# An Antibody Against a Helical Patch of a Bacterial Protein

The target was a small cytoplasmic protein from bacteria. The site was mostly helical, a patch of leucines and a methionine bordered by glutamates and an asparagine.

Target sequence: MPNTADKQTSPQQELIDAINQIMPFGKYQGRRLLELPEPYLVWFHKEGFPNNKLGRQLALIYEVKLNGLEGMLKPLLKRKAPK

The binder was an antibody Fv, the paired variable domains of a heavy and a light chain.

Starting design: VH: QVQLVQSGAEVKKPGSSVKVSCKASGYTSRFRLISWVRQAPGQGLEYLGYINPSDGETNYNEKFKGRVTITADKSTSTAYMELSSLRSEDTAVYYCARSLFILGRIKIGTVWGQGTMVTVSS VL: DVVMTQSPLSLPVTLGQPASISCRSSQSLVSSDGDTWLNWFQQRPGQSPRRLIYKVSNRSSGVPDRFSGSGSGTDFTLKISRVEAEDVGVYYCMQNLQLPLTFGQGTKLEIK

In silico complex, binder last:
């Protein structure tokens, strides 16, 4: 019987996780990555994204914005908790 | 930063095959494809197909059905395009390009390889 | 396949003057979510193509504002308000609504 105890995150779930990830530092700490301003992501790209999961998520959001895909992803943003 | 570096020019005889490589540097993800496009001398751009290096998924333009094969080697971050049964009209510059694949949309971005001239002559 | 047809195929322009390139698709490029998936690429002599415009009218990063795109449905236009020497090259429209991705034949822009 096949063992599937450790399932990989689907591409769609990986995308949802990235757009909803909270920026943990810097000028825009506390914003969802999809909500980061494009100039900030351009700057970050020039400086180099971190070599970790957050960095890969930032790189994805950078490409999303440069390709005009932000609008199709906005409906997948999760609602902030009240207060 | 992100670069696609292609193999060098080739001269081939009709009926033979050519295999062009495209080495990628920089970040990779399962949202990034390598697409292949060609340009015959003095002519426009023509889409050949793509590969998703993360899972090996391919898509081919049916115009080239049976003659084009696109593969990838994740360990070397290199994609390959092989065109078989070459004809003189296959003489072209062959480009690879980074593409973004999100929710069913393919976006060819600004990162292209430098091109590989393939000349098919007797 | 979606056929993309450009006109003119050759466009000599006096430096500093405007230029206009038309592109027509054989079917609508509007997706169900209302977006229109038409792009413009520039290929300078000896260089790889680069994207200028996506989704009809959005300039890619680093593209001067003298480039603008417009149109809807099946009819699209790329305009250069004041042609500069660096604008010499071939311009392609491209659709990415469906596979295979298809390009127009190209419009060669030259300074006369």
């Amino acid at each position: 019987m096949p063992n599937t105890a450790d399932k990989q995150t689907s591409p769609q779930q990986e995308l949802i996780d990235a757009i909803n990830q909270i920026m943990p530092f810097g000028k825009y700490q506390g914003r969802r990555l999809l909500e980061l301003p494009e100039p900030y992501l351009v700057w970050f790209h020039k400086e180099g994204f971190p070599n970790n999961k957050l960095g890969r998520q930032l790189a994805l959001i950078y490409e999303v914005k440069l390709n005009g895909l932000e609008g199709m992803l906005k409906p997948l943003l999760k609602r902030k908790a009240p207060k | 930063q992100v670069q696609l570096v292609q193999s060098g020019a080739e001269v081939k005889k009709p009926g033979s095959s050519v295999k062009v490589s495209c080495k990628a540097s920089g970040y990779t993800s399962r949202f990034r494809l390598i697409s292949w496009v060609r340009q015959a001398p003095g002519q426009g751009l023509e889409y050949l197909g793509y590969i998703n290096p993360s899972d090996g998924e391919t898509n081919y333009n049916e115009k080239f059905k049976g003659r084009v094969t696109i593969t990838a080697d994740k360990s070397t971050s290199t994609a390959y395009m092989e065109l078989s049964s070459l004809r003189s009209e296959d003489t072209a510059v062959y480009y690879c390009a980074r593409s973004l694949f999100i929710l069913g949309r393919i976006k060819i971005g600004t990162v292209w390889g430098q091109g590989t001239m393939v000349t098919v002559s007797s | 396949d979606v056929v993309m047809t450009q006109s003119p195929l050759s466009l000599p322009v006096t430096l500093g003057q405007p230029a206009s390139i038309s592109c027509r698709s054989s079917q609508s490029l509007v997706s169900s979510d209302g977006d229109t998936w038409l792009n413009w690429f520039q290929q300078r002599p000896g260089q790889s193509p680069r994207r200028l415009i996506y989704k009809v009218s959005n300039r890619s990063s680093g593209v001067p504002d003298r480039f603008s795109g417009s149109g809807s449905g099946t009819d699209f236009t790329l305009k250069i308000s004041r042609v500069e020497a660096e604008d010499v090259g071939v311009y392609y429209c491209m659709q990415n609504l469906q596979l295979p991705l298809t390009f127009g034949q190209g419009t060669k822009l030259e300074i006369k």

The prefixes H: and L: mark the antibody's heavy and light chains, and residues without a prefix belong to the target. Numbering runs sequentially along each chain and follows no antibody scheme. Every structure and every effect on binding described here was computed, not measured.

At the start, the first heavy-chain loop, CDR-H1, reached from Thr9 and Glu14 across to Ala59 and Glu63. The third, CDR-H3, lay over Leu15, Leu69, Met72 and Leu73, while the light chain met the turn around Gly68. Each round made one replacement in the parent, meaning the best design up to that point.

## The leucine patch and its rim

Round 1 made the replacement H:Ile102Glu in CDR-H3, where the isoleucine had rested against Leu15, Leu69 and Leu73. It was predicted to weaken binding greatly, and the parent was kept. The variant could not be placed reliably on the target. Most likely a carboxylate was costly to bury among leucines, which offer nothing to replace its surrounding water.

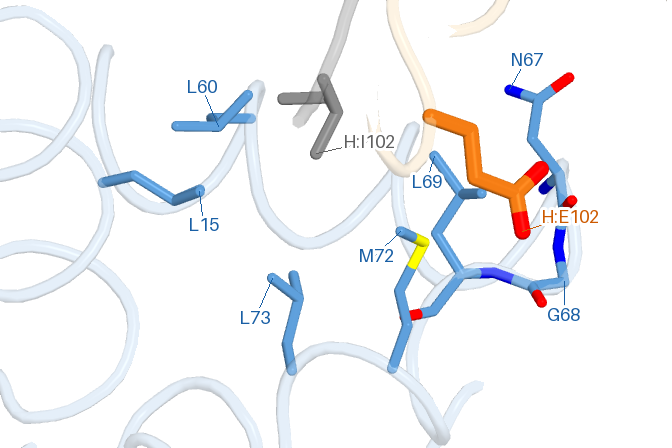
H:Ile102Glu is laid onto the parent's pose near Leu15, Leu69 and Leu73, with the old side chain gray, the new one orange and target residues blue. Throughout, dashed lines are the polar contacts of just the one model drawn; the text goes by what most predictions agree on, which may be fewer bonds.

Round 2 moved to CDR-H1 with H:Phe31Arg. The phenylalanine ring had lain against Pro11, Glu14, Leu15 and Leu60. Predicted binding weakened sharply, so the replacement was dropped. No trustworthy arrangement emerged, but a possible charge pairing with Glu14 presumably could not repay the loss of a ring on this largely nonpolar surface.

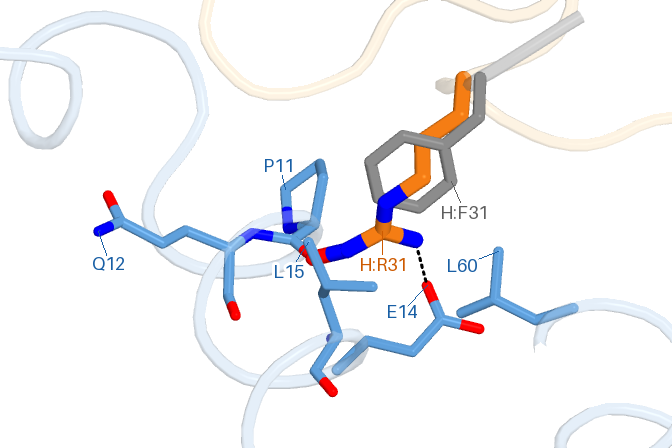
H:Phe31Arg is shown with Pro11, Glu14, Leu15 and Leu60.

In round 3, H:Tyr27Phe removed the hydroxyl from a CDR-H1 tyrosine that had touched Ala59. This was predicted to leave binding about the same, and the parent stayed. The phenylalanine made no lasting contact with the target, which suggested that the touch on Ala59 was worth little.

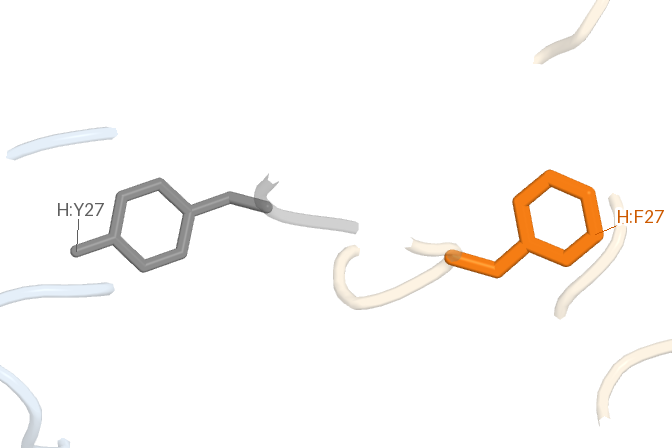
H:Tyr27Phe is shown with the parent laid onto the new pose and no target residue close enough to draw.

Round 4 tried H:Leu100Ile, at a CDR-H3 leucine lying against Glu63, Asn67 and Leu69. Computed binding hardly changed, and the leucine was retained. Isoleucine still met Glu63 and Asn67, though not Leu69. A nonpolar side chain of equal size apparently served as well despite its different branching.

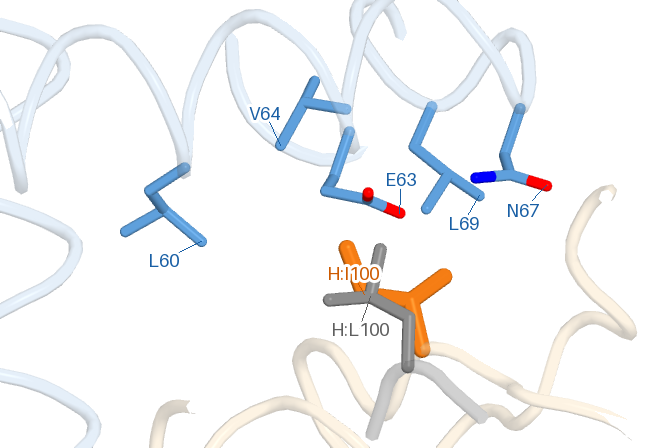
H:Leu100Ile appears beside Glu63, Val64, Asn67 and Leu69.

Round 5, H:Tyr27Arg, put a positive charge in place of the ring next to Ala59. The prediction was for essentially unchanged binding, so the parent stood. The arginine formed a hydrogen bond to Asn51. Such a bond at the rim competes with water, which may be why it brought no clear gain.

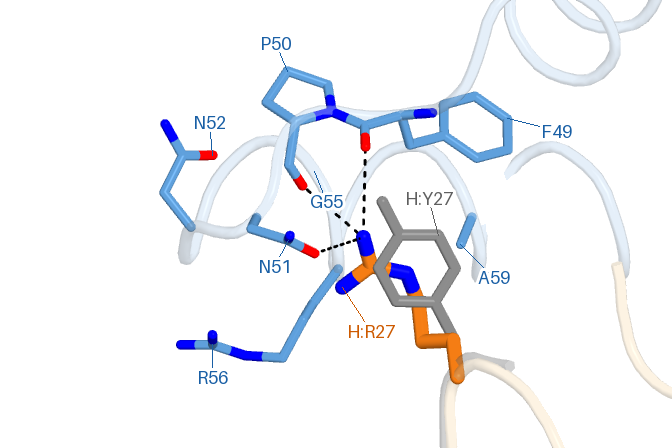
H:Tyr27Arg is drawn with Phe49, Asn51 and Ala59.

## Around Leu69 and Glu14

Round 6 introduced H:Lys107Tyr in CDR-H3, where the lysine had leaned on Asn67 and Leu69. The replacement was predicted to strengthen binding, and this variant became the parent. The tyrosine lay against Leu69 and Met72, a nonpolar surface that plausibly suited a ring better than a charged, flexible chain.

The antibody also shifted on the target. H:Val2 reached Leu66, H:Leu100 reached Val64, and H:Ile102 traded Leu69 for Met72, while H:Leu103 left Met72 and L:Trp37 left Leu69. Some of the gain may therefore have come from the new seating.

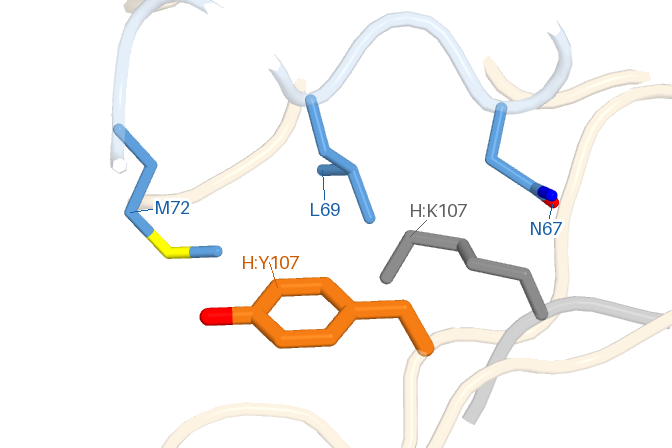
H:Lys107Tyr is shown with Asn67, Leu69 and Met72.

In round 7 the replacement was H:Arg30Ser. This CDR-H1 arginine had formed a salt bridge with Glu14, hydrogen-bonded to the backbone of Thr9 and rested on Pro11. Binding was predicted to weaken, and the arginine stayed. Serine only grazed Pro11 and Glu14, probably being too short to reach the backbone and having no charge to offer the glutamate.

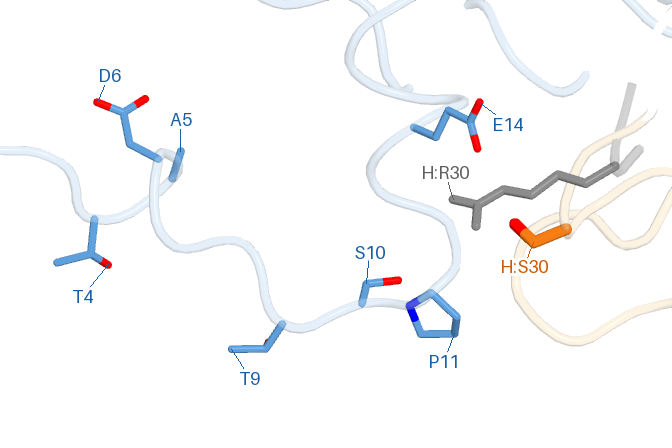
H:Arg30Ser appears with Thr9, Ser10, Pro11 and Glu14.

Round 8 tested H:Ile102Tyr, at an isoleucine that now touched Leu15 and Met72. Modelled binding came out far weaker, and the variant was set aside. Its position on the target was uncertain, though a long, rigid ring with a polar tip may well have been a poor fit for the space isoleucine filled.

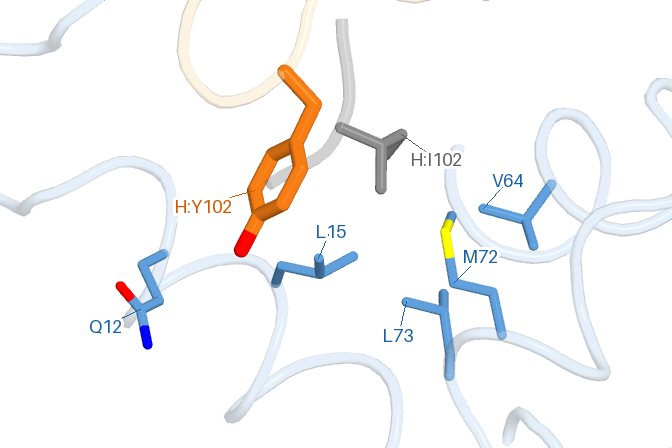
H:Ile102Tyr is laid onto the parent's pose near Leu15, Met72 and Leu73.

## Around Glu63 and the periphery

Round 9 brought H:Leu100Gln. In this parent the leucine sat against Glu63, Val64, Asn67 and Leu69. The amide was predicted to weaken binding severely and was not kept. There was no dependable structure to inspect. Despite its polar neighbours, the position seemed to need nonpolar packing, as the tolerance of isoleucine had suggested.

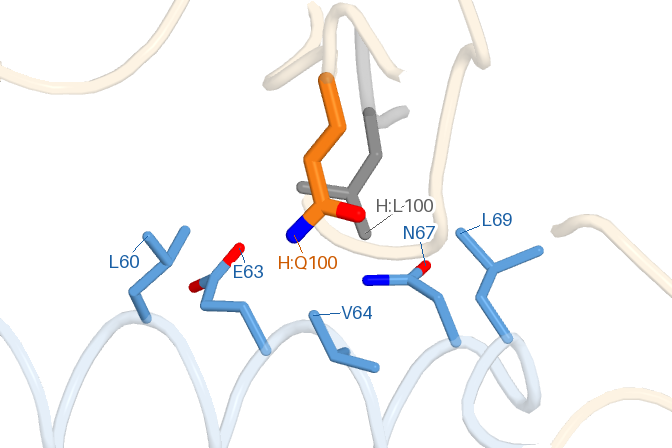
H:Leu100Gln is drawn among Glu63, Val64, Asn67 and Leu69.

Round 10 replaced the same leucine, with the same neighbours, through H:Leu100His. Predicted binding again weakened greatly, leaving the parent in place. The complex did not settle into a credible arrangement. Histidine, like glutamine, has polar atoms that need partners when buried, and its flat ring may also have fitted badly.

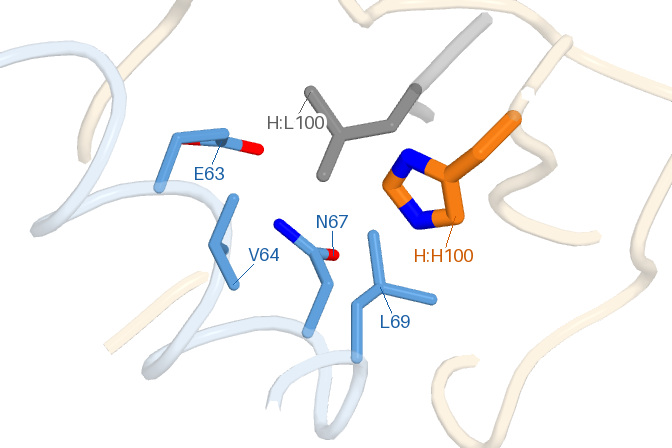
H:Leu100His is shown with Glu63, Val64, Asn67 and Leu69.

Round 11 turned to the light chain with L:Leu99Ile, at a CDR-L3 residue that had no consistent contact with the target. No real change in binding was predicted, and the parent was retained. Isoleucine found no regular partner either, so the target probably sensed little of the exchange.

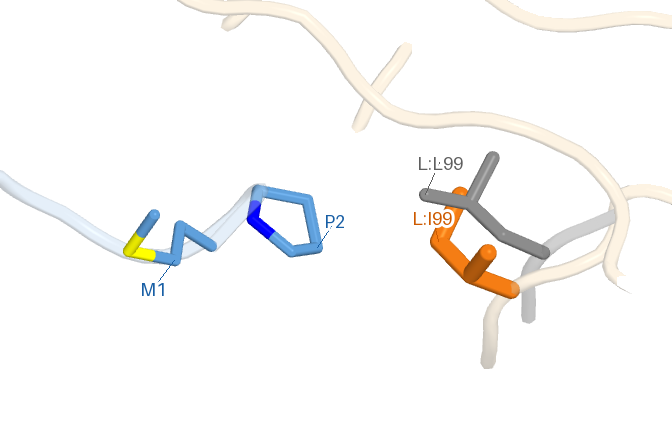
L:Leu99Ile appears with the target's Met1 and Pro2.

In round 12, H:Tyr27Leu replaced a ring that by then touched both Phe49 and Ala59. Computed binding stayed about level, and the tyrosine remained. Leucine kept both contacts. With phenylalanine, arginine and leucine all tolerated, this position appeared to contribute little.

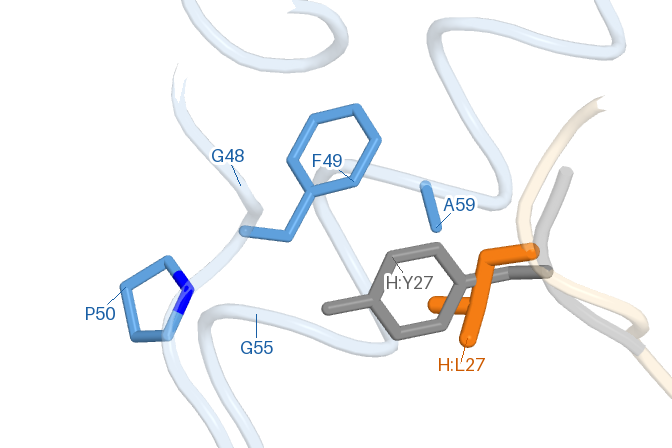
H:Tyr27Leu is drawn near Phe49, Pro50 and Ala59.

Round 13 made H:Arg32His in CDR-H1. The arginine lay against Glu63, although the salt bridge they shared in the starting design was absent in this parent. Histidine was predicted to strengthen binding, and the parent became H:Arg32His + H:Lys107Tyr.

The histidine both touched Glu63 and hydrogen-bonded to it, perhaps because a compact ring held its donor in place more easily than a long chain. The antibody moved as well, which may have contributed. H:Arg30 settled against Glu14, H:Ile102 regained Leu69 and H:Tyr107 exchanged Met72 for Asn67, while H:Val2 left Leu66 and H:Leu100 left Val64.

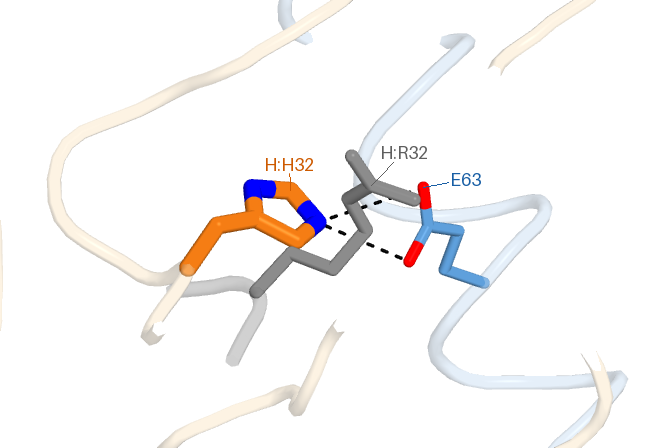
H:Arg32His is shown beside Glu63.

## The leucine patch and its polar borders

Round 14, H:Ile102Val, removed one carbon from a side chain that spanned Leu15 and Leu69. This was predicted to weaken binding, so isoleucine was kept. Valine held on to Leu69 but no longer reached Leu15. Its chemistry matched the patch, but it probably filled the space less completely.

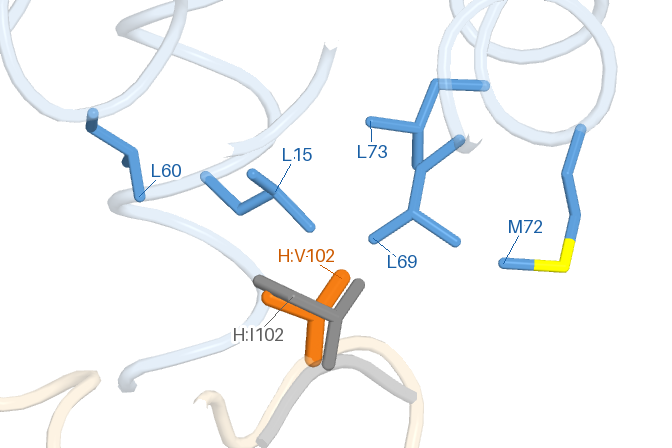
H:Ile102Val appears with Leu15, Leu69, Met72 and Leu73.

Round 15 enlarged that same side chain between Leu15 and Leu69 with H:Ile102Trp. A large weakening of binding was predicted, and the parent stood. The variant had no reliable placement. Taken with tyrosine and valine, the result suggested a space suited to a medium-sized aliphatic group and too tight for a large ring.

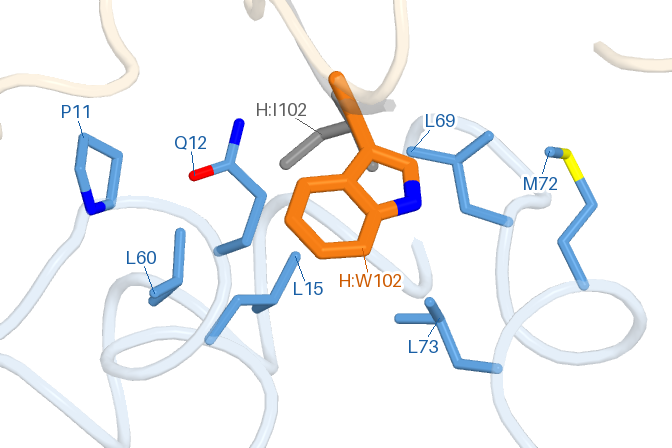
H:Ile102Trp is drawn among Leu15, Leu60, Leu69, Met72 and Leu73.

In round 16, L:Tyr54Gln changed a framework residue whose ring had covered Asn67 and Gly68. Binding weakened in the prediction, and the replacement was discarded. Glutamine still touched Asn67 and added a hydrogen bond to the backbone of Leu66, but it lost Gly68. A flat ring lying over glycine was apparently worth more than the new bond.

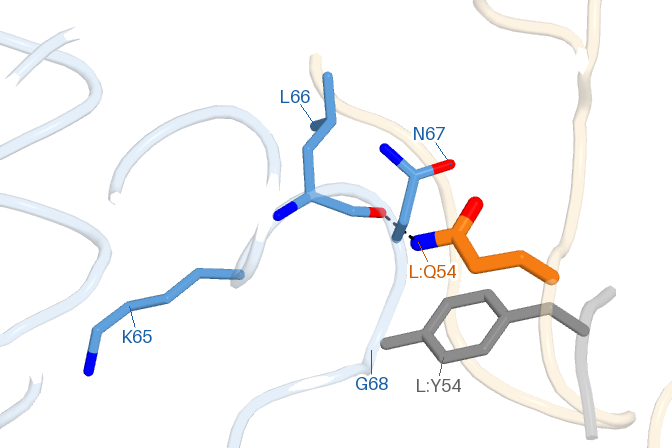
L:Tyr54Gln is shown with Leu66, Asn67 and Gly68.

Round 17 tried H:Leu100Val, where the leucine now rested on Glu63 and Asn67. The smaller residue was predicted to strengthen binding and was carried into the parent. Valine touched only Glu63. Elsewhere H:Ile102 lost Leu15, and H:Arg30 stopped pressing against Glu14 while keeping its salt bridge. These contacts did not explain the gain, although a compact, less flexible nonpolar group may have been easier to accommodate.

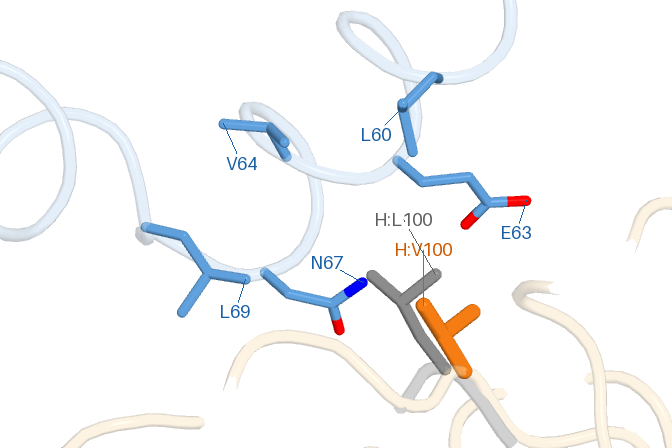
H:Leu100Val appears beside Glu63, Val64 and Asn67.

Round 18 applied H:Arg30Ser to this newer parent, in which the arginine still engaged Glu14, Pro11 and the backbone of Thr9. This time it was predicted to weaken binding greatly, and the arginine was retained. Serine made no lasting contact, and the antibody shifted. H:Phe31 left Pro11 and Glu14 and met Glu63, H:Ile102 lost Leu69, H:Leu103 reached Gln12, and H:Tyr107 reached Met72. The arginine seemed to anchor CDR-H1, and this parent may have relied on it more than the earlier one had.

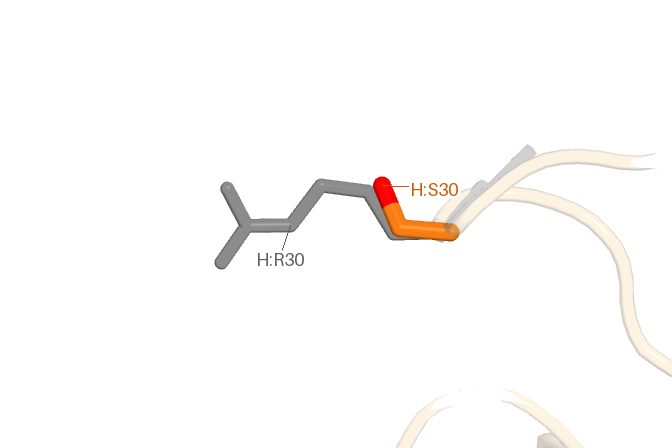
H:Arg30Ser is shown with the parent laid onto the new pose and no target residue near enough to draw.

## The interface as a whole

The best design of the series was H:Arg32His + H:Leu100Val + H:Lys107Tyr. It was predicted to bind far more strongly than the start, and its interface was modelled with moderate confidence.

Final design: VH: QVQLVQSGAEVKKPGSSVKVSCKASGYTSRFHLISWVRQAPGQGLEYLGYINPSDGETNYNEKFKGRVTITADKSTSTAYMELSSLRSEDTAVYYCARSVFILGRIYIGTVWGQGTMVTVSS VL: DVVMTQSPLSLPVTLGQPASISCRSSQSLVSSDGDTWLNWFQQRPGQSPRRLIYKVSNRSSGVPDRFSGSGSGTDFTLKISRVEAEDVGVYYCMQNLQLPLTFGQGTKLEIK

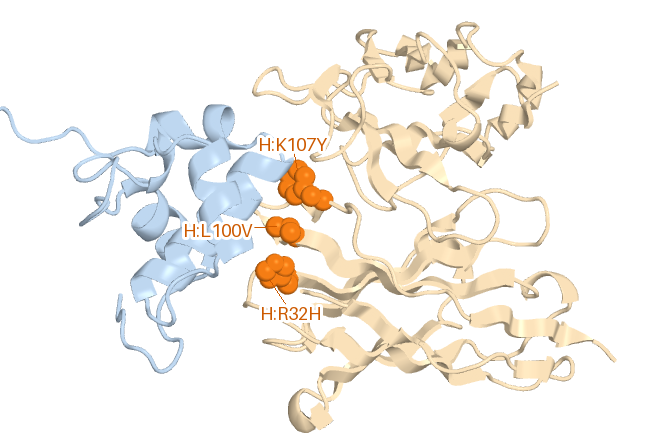
The whole final complex is shown with the target pale blue, the antibody pale orange and the side chains that differ from the start as orange spheres.

So what did this target want from a binder? Over its nonpolar surface, the predictions favored aliphatic side chains of particular sizes: isoleucine at H:102, and valine ahead of leucine or isoleucine at H:100. They favored rings at H:Phe31 against Pro11 and Leu60, at H:Tyr107 against Leu69, and at L:Tyr54 over Asn67 and Gly68. At the bordering glutamates they favored the long, charged H:Arg30 for Glu14 and the hydrogen-bonding H:His32 for Glu63.

H:Leu103 and L:Trp37 also covered nonpolar surface, and L:Arg51 and L:Lys55 hydrogen-bonded to the stretch from Leu66 to Gly68, but none of these was varied. Positions H:27 and L:99 were indifferent to the replacements tried.

The predictions argued against glutamate, large rings or a shorter side chain at H:102, polar residues at H:100, arginine at H:31, and giving up the arginine at H:30. Nor did they reward a new hydrogen bond for its own sake, least of all when it cost a well-placed ring.